# Tuning a nanobody against an acetyltransferase family protein

The target is an acetyltransferase family protein from Eubacteriales.

Target sequence: MKFEIKHFSDLTSSEVYSIARVRANVFILEQNILDEEDLDGIDLDAYHVFLKDEDIIAYCRILKPGAAYKDASIGRVLVAKEHRKKGIAEKMMIEAVKFIFEEMNENSITISAQEYVSRLYESIGFVKIGEVYDEVGIPHIKMTLVK

Starting nanobody, numbered sequentially along the chain: QVQLVESGGGSVQAGGSLRLSCAASGNISSISVMGWFRQAPGKEREGVAALNTKLGLTYYADSVKGRFTVSLDNAKNTVYLQMNSLKPEDTALYYCAAASYFKDGDYGGLSNYQYWGQGTQVTVSA

Folding the sequences together gives this model.
Amino acid sequence: MKFEIKHFSDLTSSEVYSIARVRANVFILEQNILDEEDLDGIDLDAYHVFLKDEDIIAYCRILKPGAAYKDASIGRVLVAKEHRKKGIAEKMMIEAVKFIFEEMNENSITISAQEYVSRLYESIGFVKIGEVYDEVGIPHIKMTLVK
Amino acid sequence: QVQLVESGGGSVQAGGSLRLSCAASGNISSISVMGWFRQAPGKEREGVAALNTKLGLTYYADSVKGRFTVSLDNAKNTVYLQMNSLKPEDTALYYCAAASYFKDGDYGGLSNYQYWGQGTQVTVSA
């Protein structure tokens, strides 16, 4: 299973289109998140993690420290509906965390996780901080991982 | 569930070395951390070393840093504790432990571990 990790400046135009499409399909069409822009301008200085099998079947976005939190962050985590429950998200998150620690030389990661997925992140080493809160109509919890 | 079987305990003179093994079996794909704890006579059980099985991150108690090394053989589902430069103070019953998730990030916290082995005795004579 080969995940690609590319800074925005290294994406091909086809990859940019494919990332935008899969995020729209999952976050807008499936999850009905309409009250915030998915393409938020932060993409331009982010690392994009994806798995392709003709189309993108799994994706997440790595943010540098200071973009969302003091720490580096991971967001926009998705697996295409027909590919779920096969351990792909866990493997992708492990690769993203390793990239943050080993290639970006960061020591801490903070994420805002949809609550129903928090057990997955706990199995990797993330811990919950604070209380559950609403974000875009979906319960979320902040989580952190320290090296 | 998950079963843990320790081996490798024994007696050694101060300055010596021992290698403990903990073989895991059962539903091992659910295990995210494996660790070593010890309990000396009259003392509370304490964390010694641990390893995040997904990321390879390690934890060591201050009293063993530089002397003990934890490692994982994924093919055998076995975690090792290599103990070098042993001191009489290291004499204890050593337990292997495992957890499927991280409650608070405290790798040395007893309450974070769901599965426990029976323990193996390490005795270090002066």

All structures and binding effects here are computed predictions, not laboratory measurements.

## CDR2 and CDR3 at the target surface

The first candidate is N52Y/L55I/S100D. In the starting nanobody, N52 hydrogen-bonds to the backbone of target I124, L55 rests against target V97, I124 and L145, and S100 grazes target S123. Following these mutations, the binder is predicted to bind far more weakly. No reliable complex emerges. Losing the asparagine's hydrogen bond could matter, but the three changes cannot be separated, and the starting design remains the incumbent.

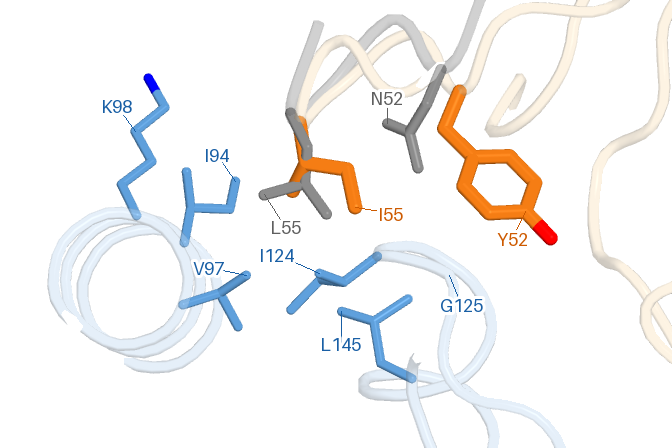
L55I and N52Y near target V97, I124 and L145, with old side chains in gray, new ones in orange and target residues in blue. Dashes in these pictures mark polar contacts in a single prediction; only those that persist from model to model count as bonds in the text.

Next is D104S/G105N/Y107R, in CDR3. D104 and G105 only brush target V127, and Y107 has no lasting contact. What this trio does is boost predicted binding, so it becomes the incumbent.

S104 stays peripheral, but N105 lies against target V127 and V146 and hydrogen-bonds to T144, while R107 bonds to the target's V146 backbone. Elsewhere, binder L57 gains target F101, while binder S32 loses its bond to target S123, L55 loses target L145 and F102 loses target I124. The new hydrogen bonds along the target's strand plausibly outweigh those losses.

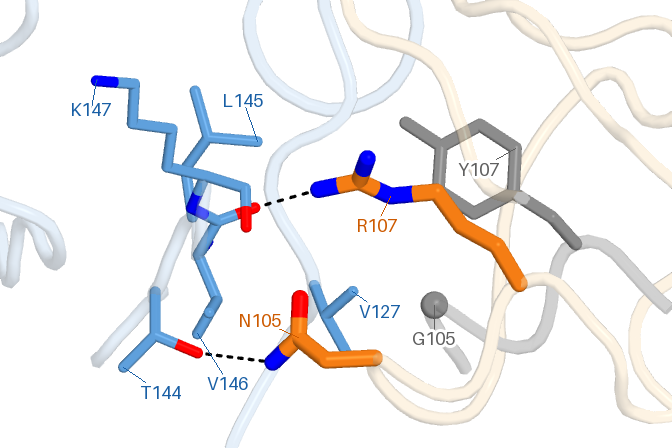
G105N and Y107R beside target V127, T144 and V146.

L57R changes a CDR2 leucine that sits against target F101 and K147. When it is introduced, the predicted complex is far weaker. The nanobody cannot be placed with confidence. Leucine suits an aromatic ring and the hydrocarbon stem of a lysine, whereas arginine probably brings an unwelcome positive charge close to target K147.

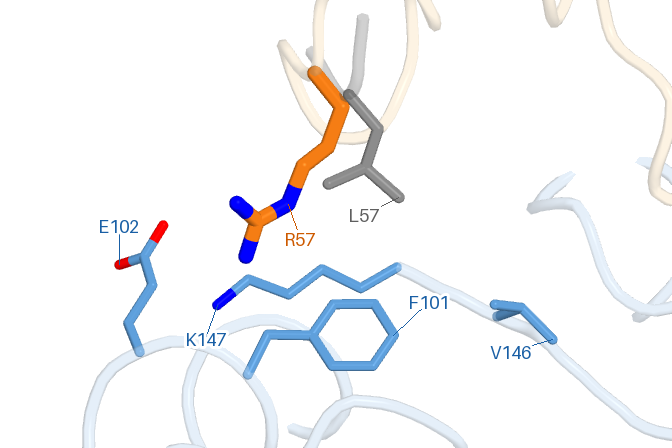
L57R beside target F101 and K147.

S104F replaces a serine that just skims target V127. With it in place, the modelled binder holds the target much less well. The phenylalanine makes no more of V127 than serine did. Binder N105 loses its close fit against target V127 and V146, and R107 loses its hydrogen bond. Gains at target R119, E122 and S123 do not compensate. The bulky ring seems to shift CDR3 away from the strand.

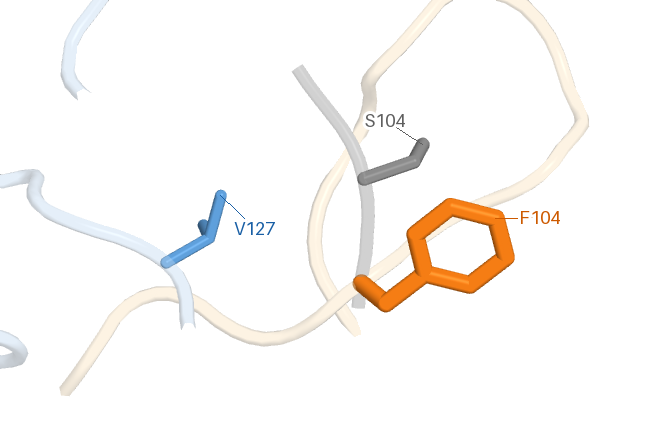
S104F next to target V127.

## Around target E122 to G125

N52Q lengthens the CDR2 side chain that hydrogen-bonds to the backbone of target I124. Introduced into the incumbent, it produces a loss in predicted binding. Q52 makes only glancing contact with target I124, G125 and L145, and the bond is gone. Both residues carry an amide, so the extra methylene probably puts that group out of position.

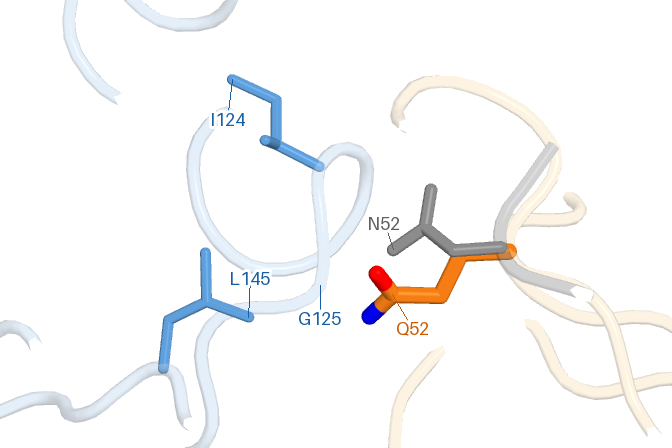
N52Q near target I124, G125 and L145.

Y101D swaps out the CDR3 tyrosine that leans on target E122. Following this mutation, the binder is expected to bind far more weakly. There is no dependable model of the complex to inspect, but repulsion between the new aspartate and the target's glutamate is a likely cause.

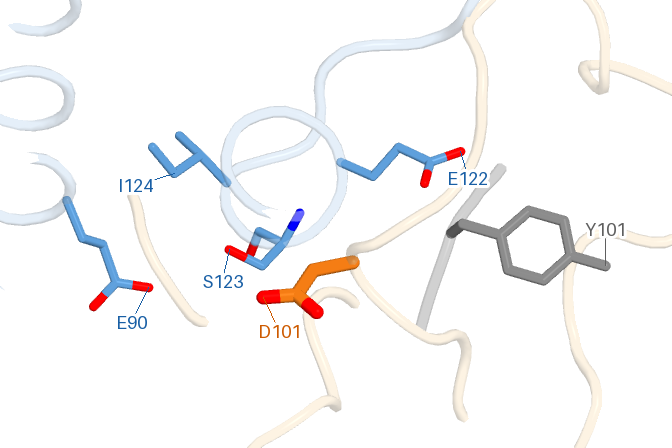
Y101D laid onto the earlier design's pose, near target E122, S123 and I124.

F102L alters the neighboring residue, which in the incumbent only brushes target V127. What it does is improve computed binding, and it is carried forward. L102 settles against target G125 and V127. Binder S32 also gains contact with target I124, and the backbone of binder S100 bonds to target R119. Glycine leaves the target's backbone exposed, and a branched leucine may fit that surface more closely than a flat ring.

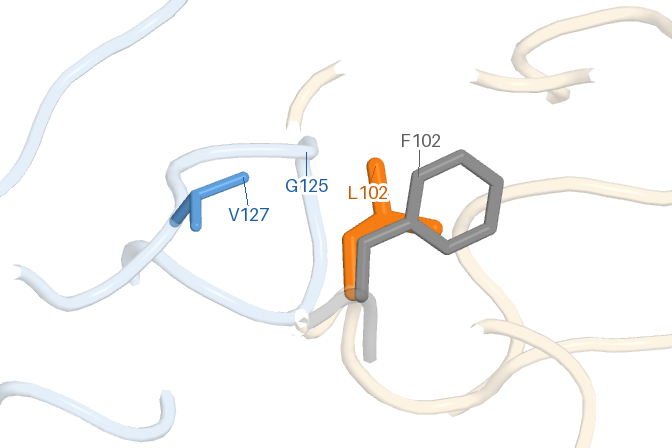
F102L against target G125 and V127.

S32H/L55P/R107H spans all three CDRs. S32 sits against target S123 and I124, L55 against target I94 and V97, and R107 bonds to the target's V146 backbone. When these mutations are introduced, the predicted complex is much weaker, and no convincing binding mode appears. Histidine may crowd position 32 or fall short at 107, and proline may distort CDR2. Any or all could be responsible.

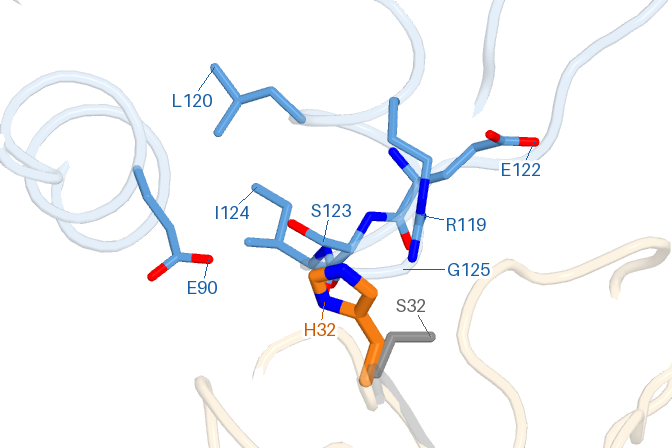
S32H laid onto the earlier design's pose, near target S123 and I124.

Y101T returns to the tyrosine resting on target E122. With threonine in place, the binder is predicted to bind about as well, so the incumbent keeps Y101. T101 trades the E122 contact for a hydrogen bond to target R119. The ring is evidently dispensable, which supports charge, more than lost bulk, as the trouble with aspartate.

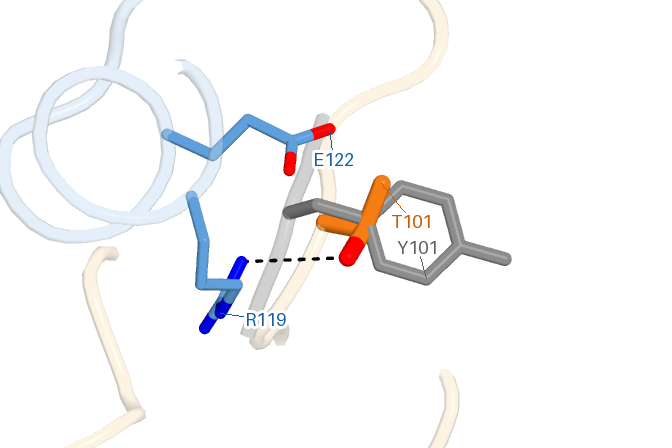
Y101T near target R119 and E122.

## Position 108 and the hydrophobic patch

G108L changes a CDR3 glycine with no persistent target contact. Introduced into the incumbent, it produces a gain in predicted binding and is kept. L108 makes no steady contact either. Binder L55 regains target I124, while binder K54 loses that residue and N105 loses target V127. These shifts do not explain the gain, though replacing a flexible glycine might steady the loop.

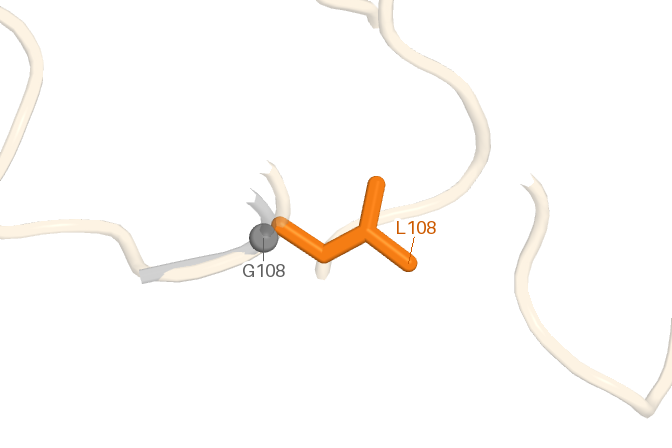
G108L, with no target residue close enough to be drawn.

In L55F/L102M/R107M, the outgoing L55 touches target I94, V97 and I124, L102 covers target G125 and V127, and R107 bonds to the target's V146 backbone. Following these mutations, modelled binding is far weaker.

F55 reaches further, adding target K98 and L145, but M102 keeps only V127 and M107 has no stable contact. Binder K54 gains target I124 while losing its bond to the S123 backbone, and binder N105 loses its bond to the V146 backbone. Broader hydrophobic contact apparently cannot replace these hydrogen bonds, although no single mutation can be blamed.

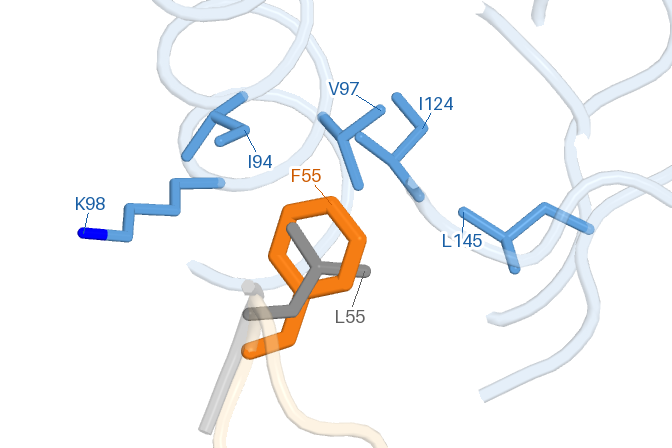
L55F among target I94, V97, K98, I124 and L145.

L57I replaces the leucine lying against target F101 and K147 with its isomer. What this does is leave predicted binding essentially as it was, and L57 stays. I57 retains F101 but loses K147. Taken with the arginine result, this suggests that hydrophobic character matters more here than exact shape.

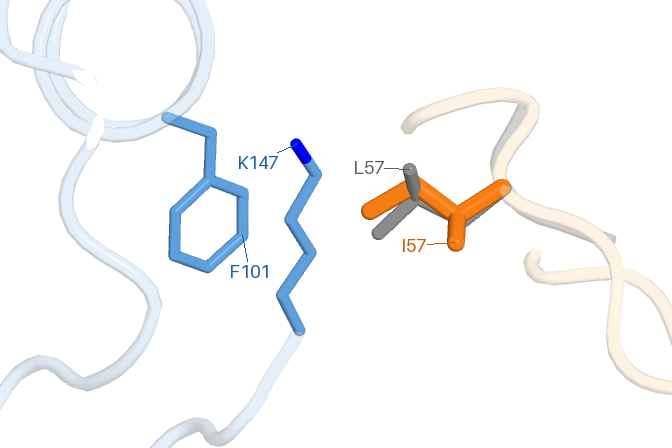
L57I beside target F101 and K147.

## CDR1 and the two sides of CDR3

S30A removes a hydroxyl from a CDR1 residue that grazes target S123. When it is introduced, the computed complex is about as tight, and the incumbent stands. A30 makes the same faint contact, so the hydroxyl probably contributes little.

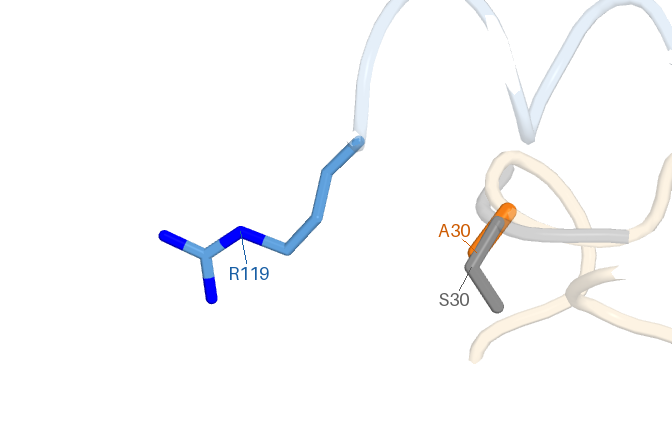
S30A near target R119.

N105G restores the original glycine in place of an asparagine that hydrogen-bonds to target T144 and the V146 backbone, and also nestles against V146. With this reversion, the binder is predicted to bind less well. G105 loses all of that and merely skims target V127. This isolates one member of the earlier CDR3 trio and indicates that N105 contributes in its own right, probably through its amide.

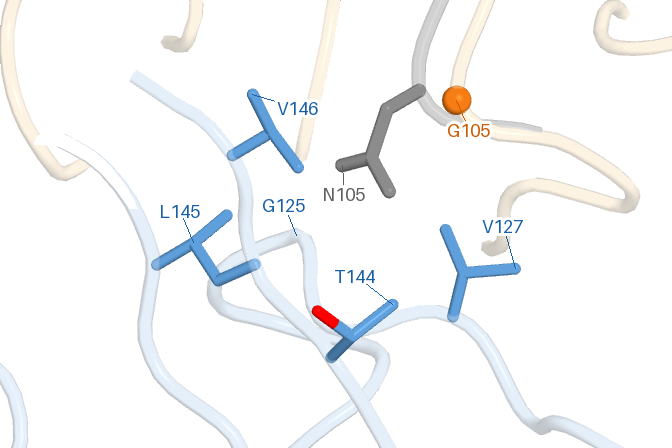
N105G near target V127, T144 and V146.

S30Q puts a longer polar side chain at the serine that lightly touches target S123. Introduced into the incumbent, it produces no net change in predicted binding and is not kept. Q30 reaches target R119 as well as S123, but only faintly. As with alanine, the position seems too peripheral to matter much.

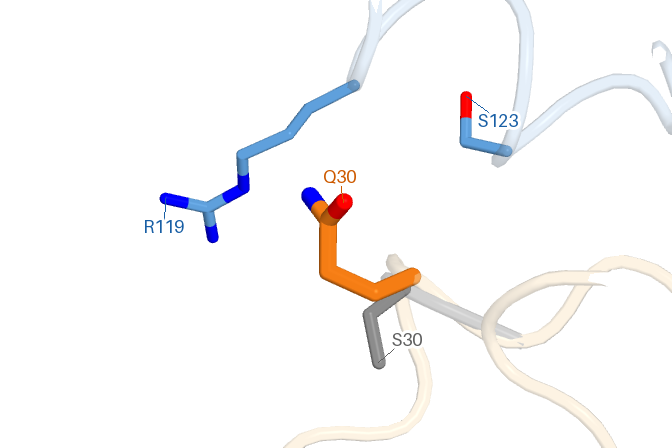
S30Q near target R119 and S123.

S100K changes a CDR3 serine in loose contact with target R119, E122 and S123. Following this mutation, the binder is expected to bind about as strongly as before, so S100 stays. K100 brushes target E122 and S123 without forming a salt bridge. A nearby opposite charge seems to offer little unless the groups actually pair.

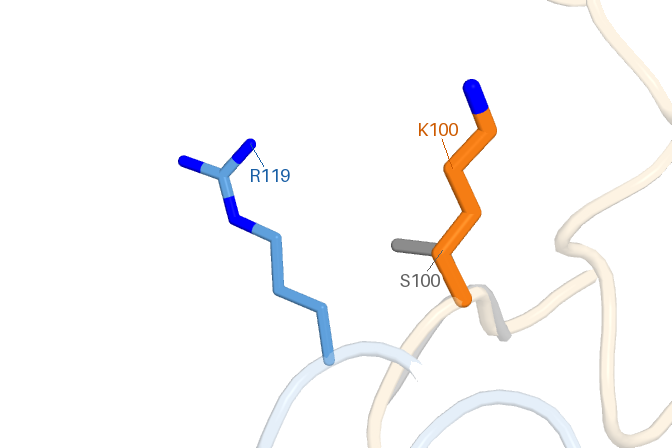
S100K near target R119.

I31Y/S100W/S104D alters three lightly engaged residues: I31 by target S123, S100 by target R119, E122 and S123, and S104 by target V127. What the combination does is leave modelled binding about where it was, so it is not adopted. W100 lies against target R119 and bonds to it through its backbone, and binder K54 regains target I124. Y31 has no lasting contact, and D104 still only skims V127. The individual effects may be small, or they may cancel.

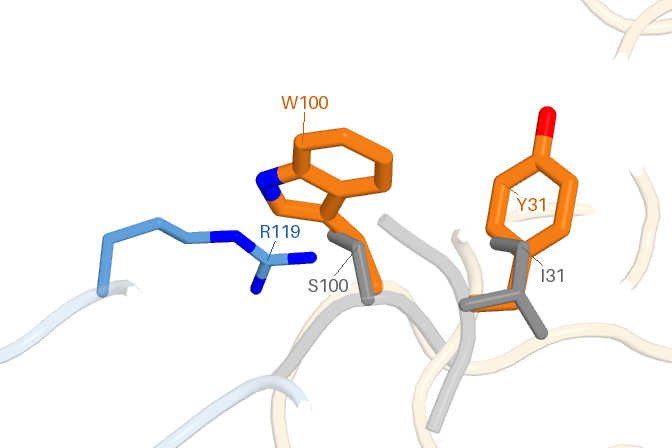
S100W and I31Y near target R119.

## The resulting complex

The best design overall carries F102L/D104S/G105N/Y107R/G108L, all in CDR3. It is predicted to bind far better than the starting nanobody, and its interface is modelled with confidence.

Final sequence: QVQLVESGGGSVQAGGSLRLSCAASGNISSISVMGWFRQAPGKEREGVAALNTKLGLTYYADSVKGRFTVSLDNAKNTVYLQMNSLKPEDTALYYCAAASYLKSNDRLGLSNYQYWGQGTQVTVSA

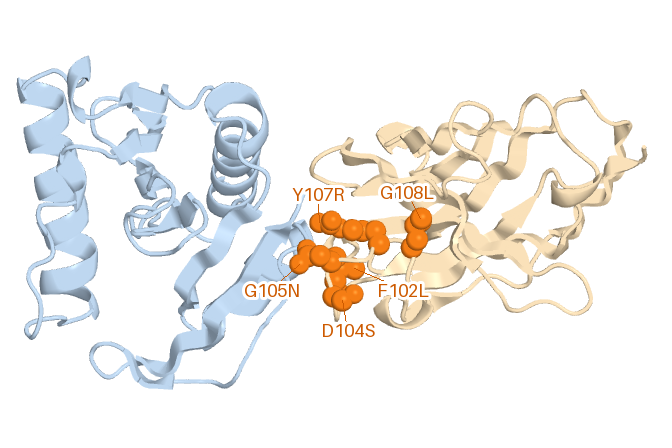
The whole final complex, with the target in pale blue, the binder in pale orange and side chains that differ from the start as orange spheres.

## What this target wants from a binder

The predictions favor hydrophobic contacts flanked by well-placed hydrogen bonds. In CDR2, binder L55 covers target I94, V97 and I124, and position 57 needs an aliphatic side chain, leucine or isoleucine, against target F101. Binder N52 offers a short amide to the target's I124 backbone. Binder K54 forms a salt bridge with target E90 and bonds to the S123 backbone, Y59 rests on target K147, and S32 fits against target S123 and I124. K54 and Y59 are never varied, so their importance is untested.

In CDR3, the models favor leucine at 102 over target G125 and V127, and asparagine at 105 for target T144 and V146. Arginine at 107 adds a bond to the V146 backbone, though it is never tested alone. Leucine at 108 helps predicted binding, apparently indirectly. Position 101 accepts tyrosine or threonine, while 30 and 100 tolerate some changes without benefit.

The predictions argue against a positive charge at binder position 57, a negative charge at 101, a bulky ring at 104, a longer amide at 52 and a return to glycine at 105. They also discourage combinations that give up hydrogen bonds to the target's backbone, even when hydrophobic contact grows elsewhere.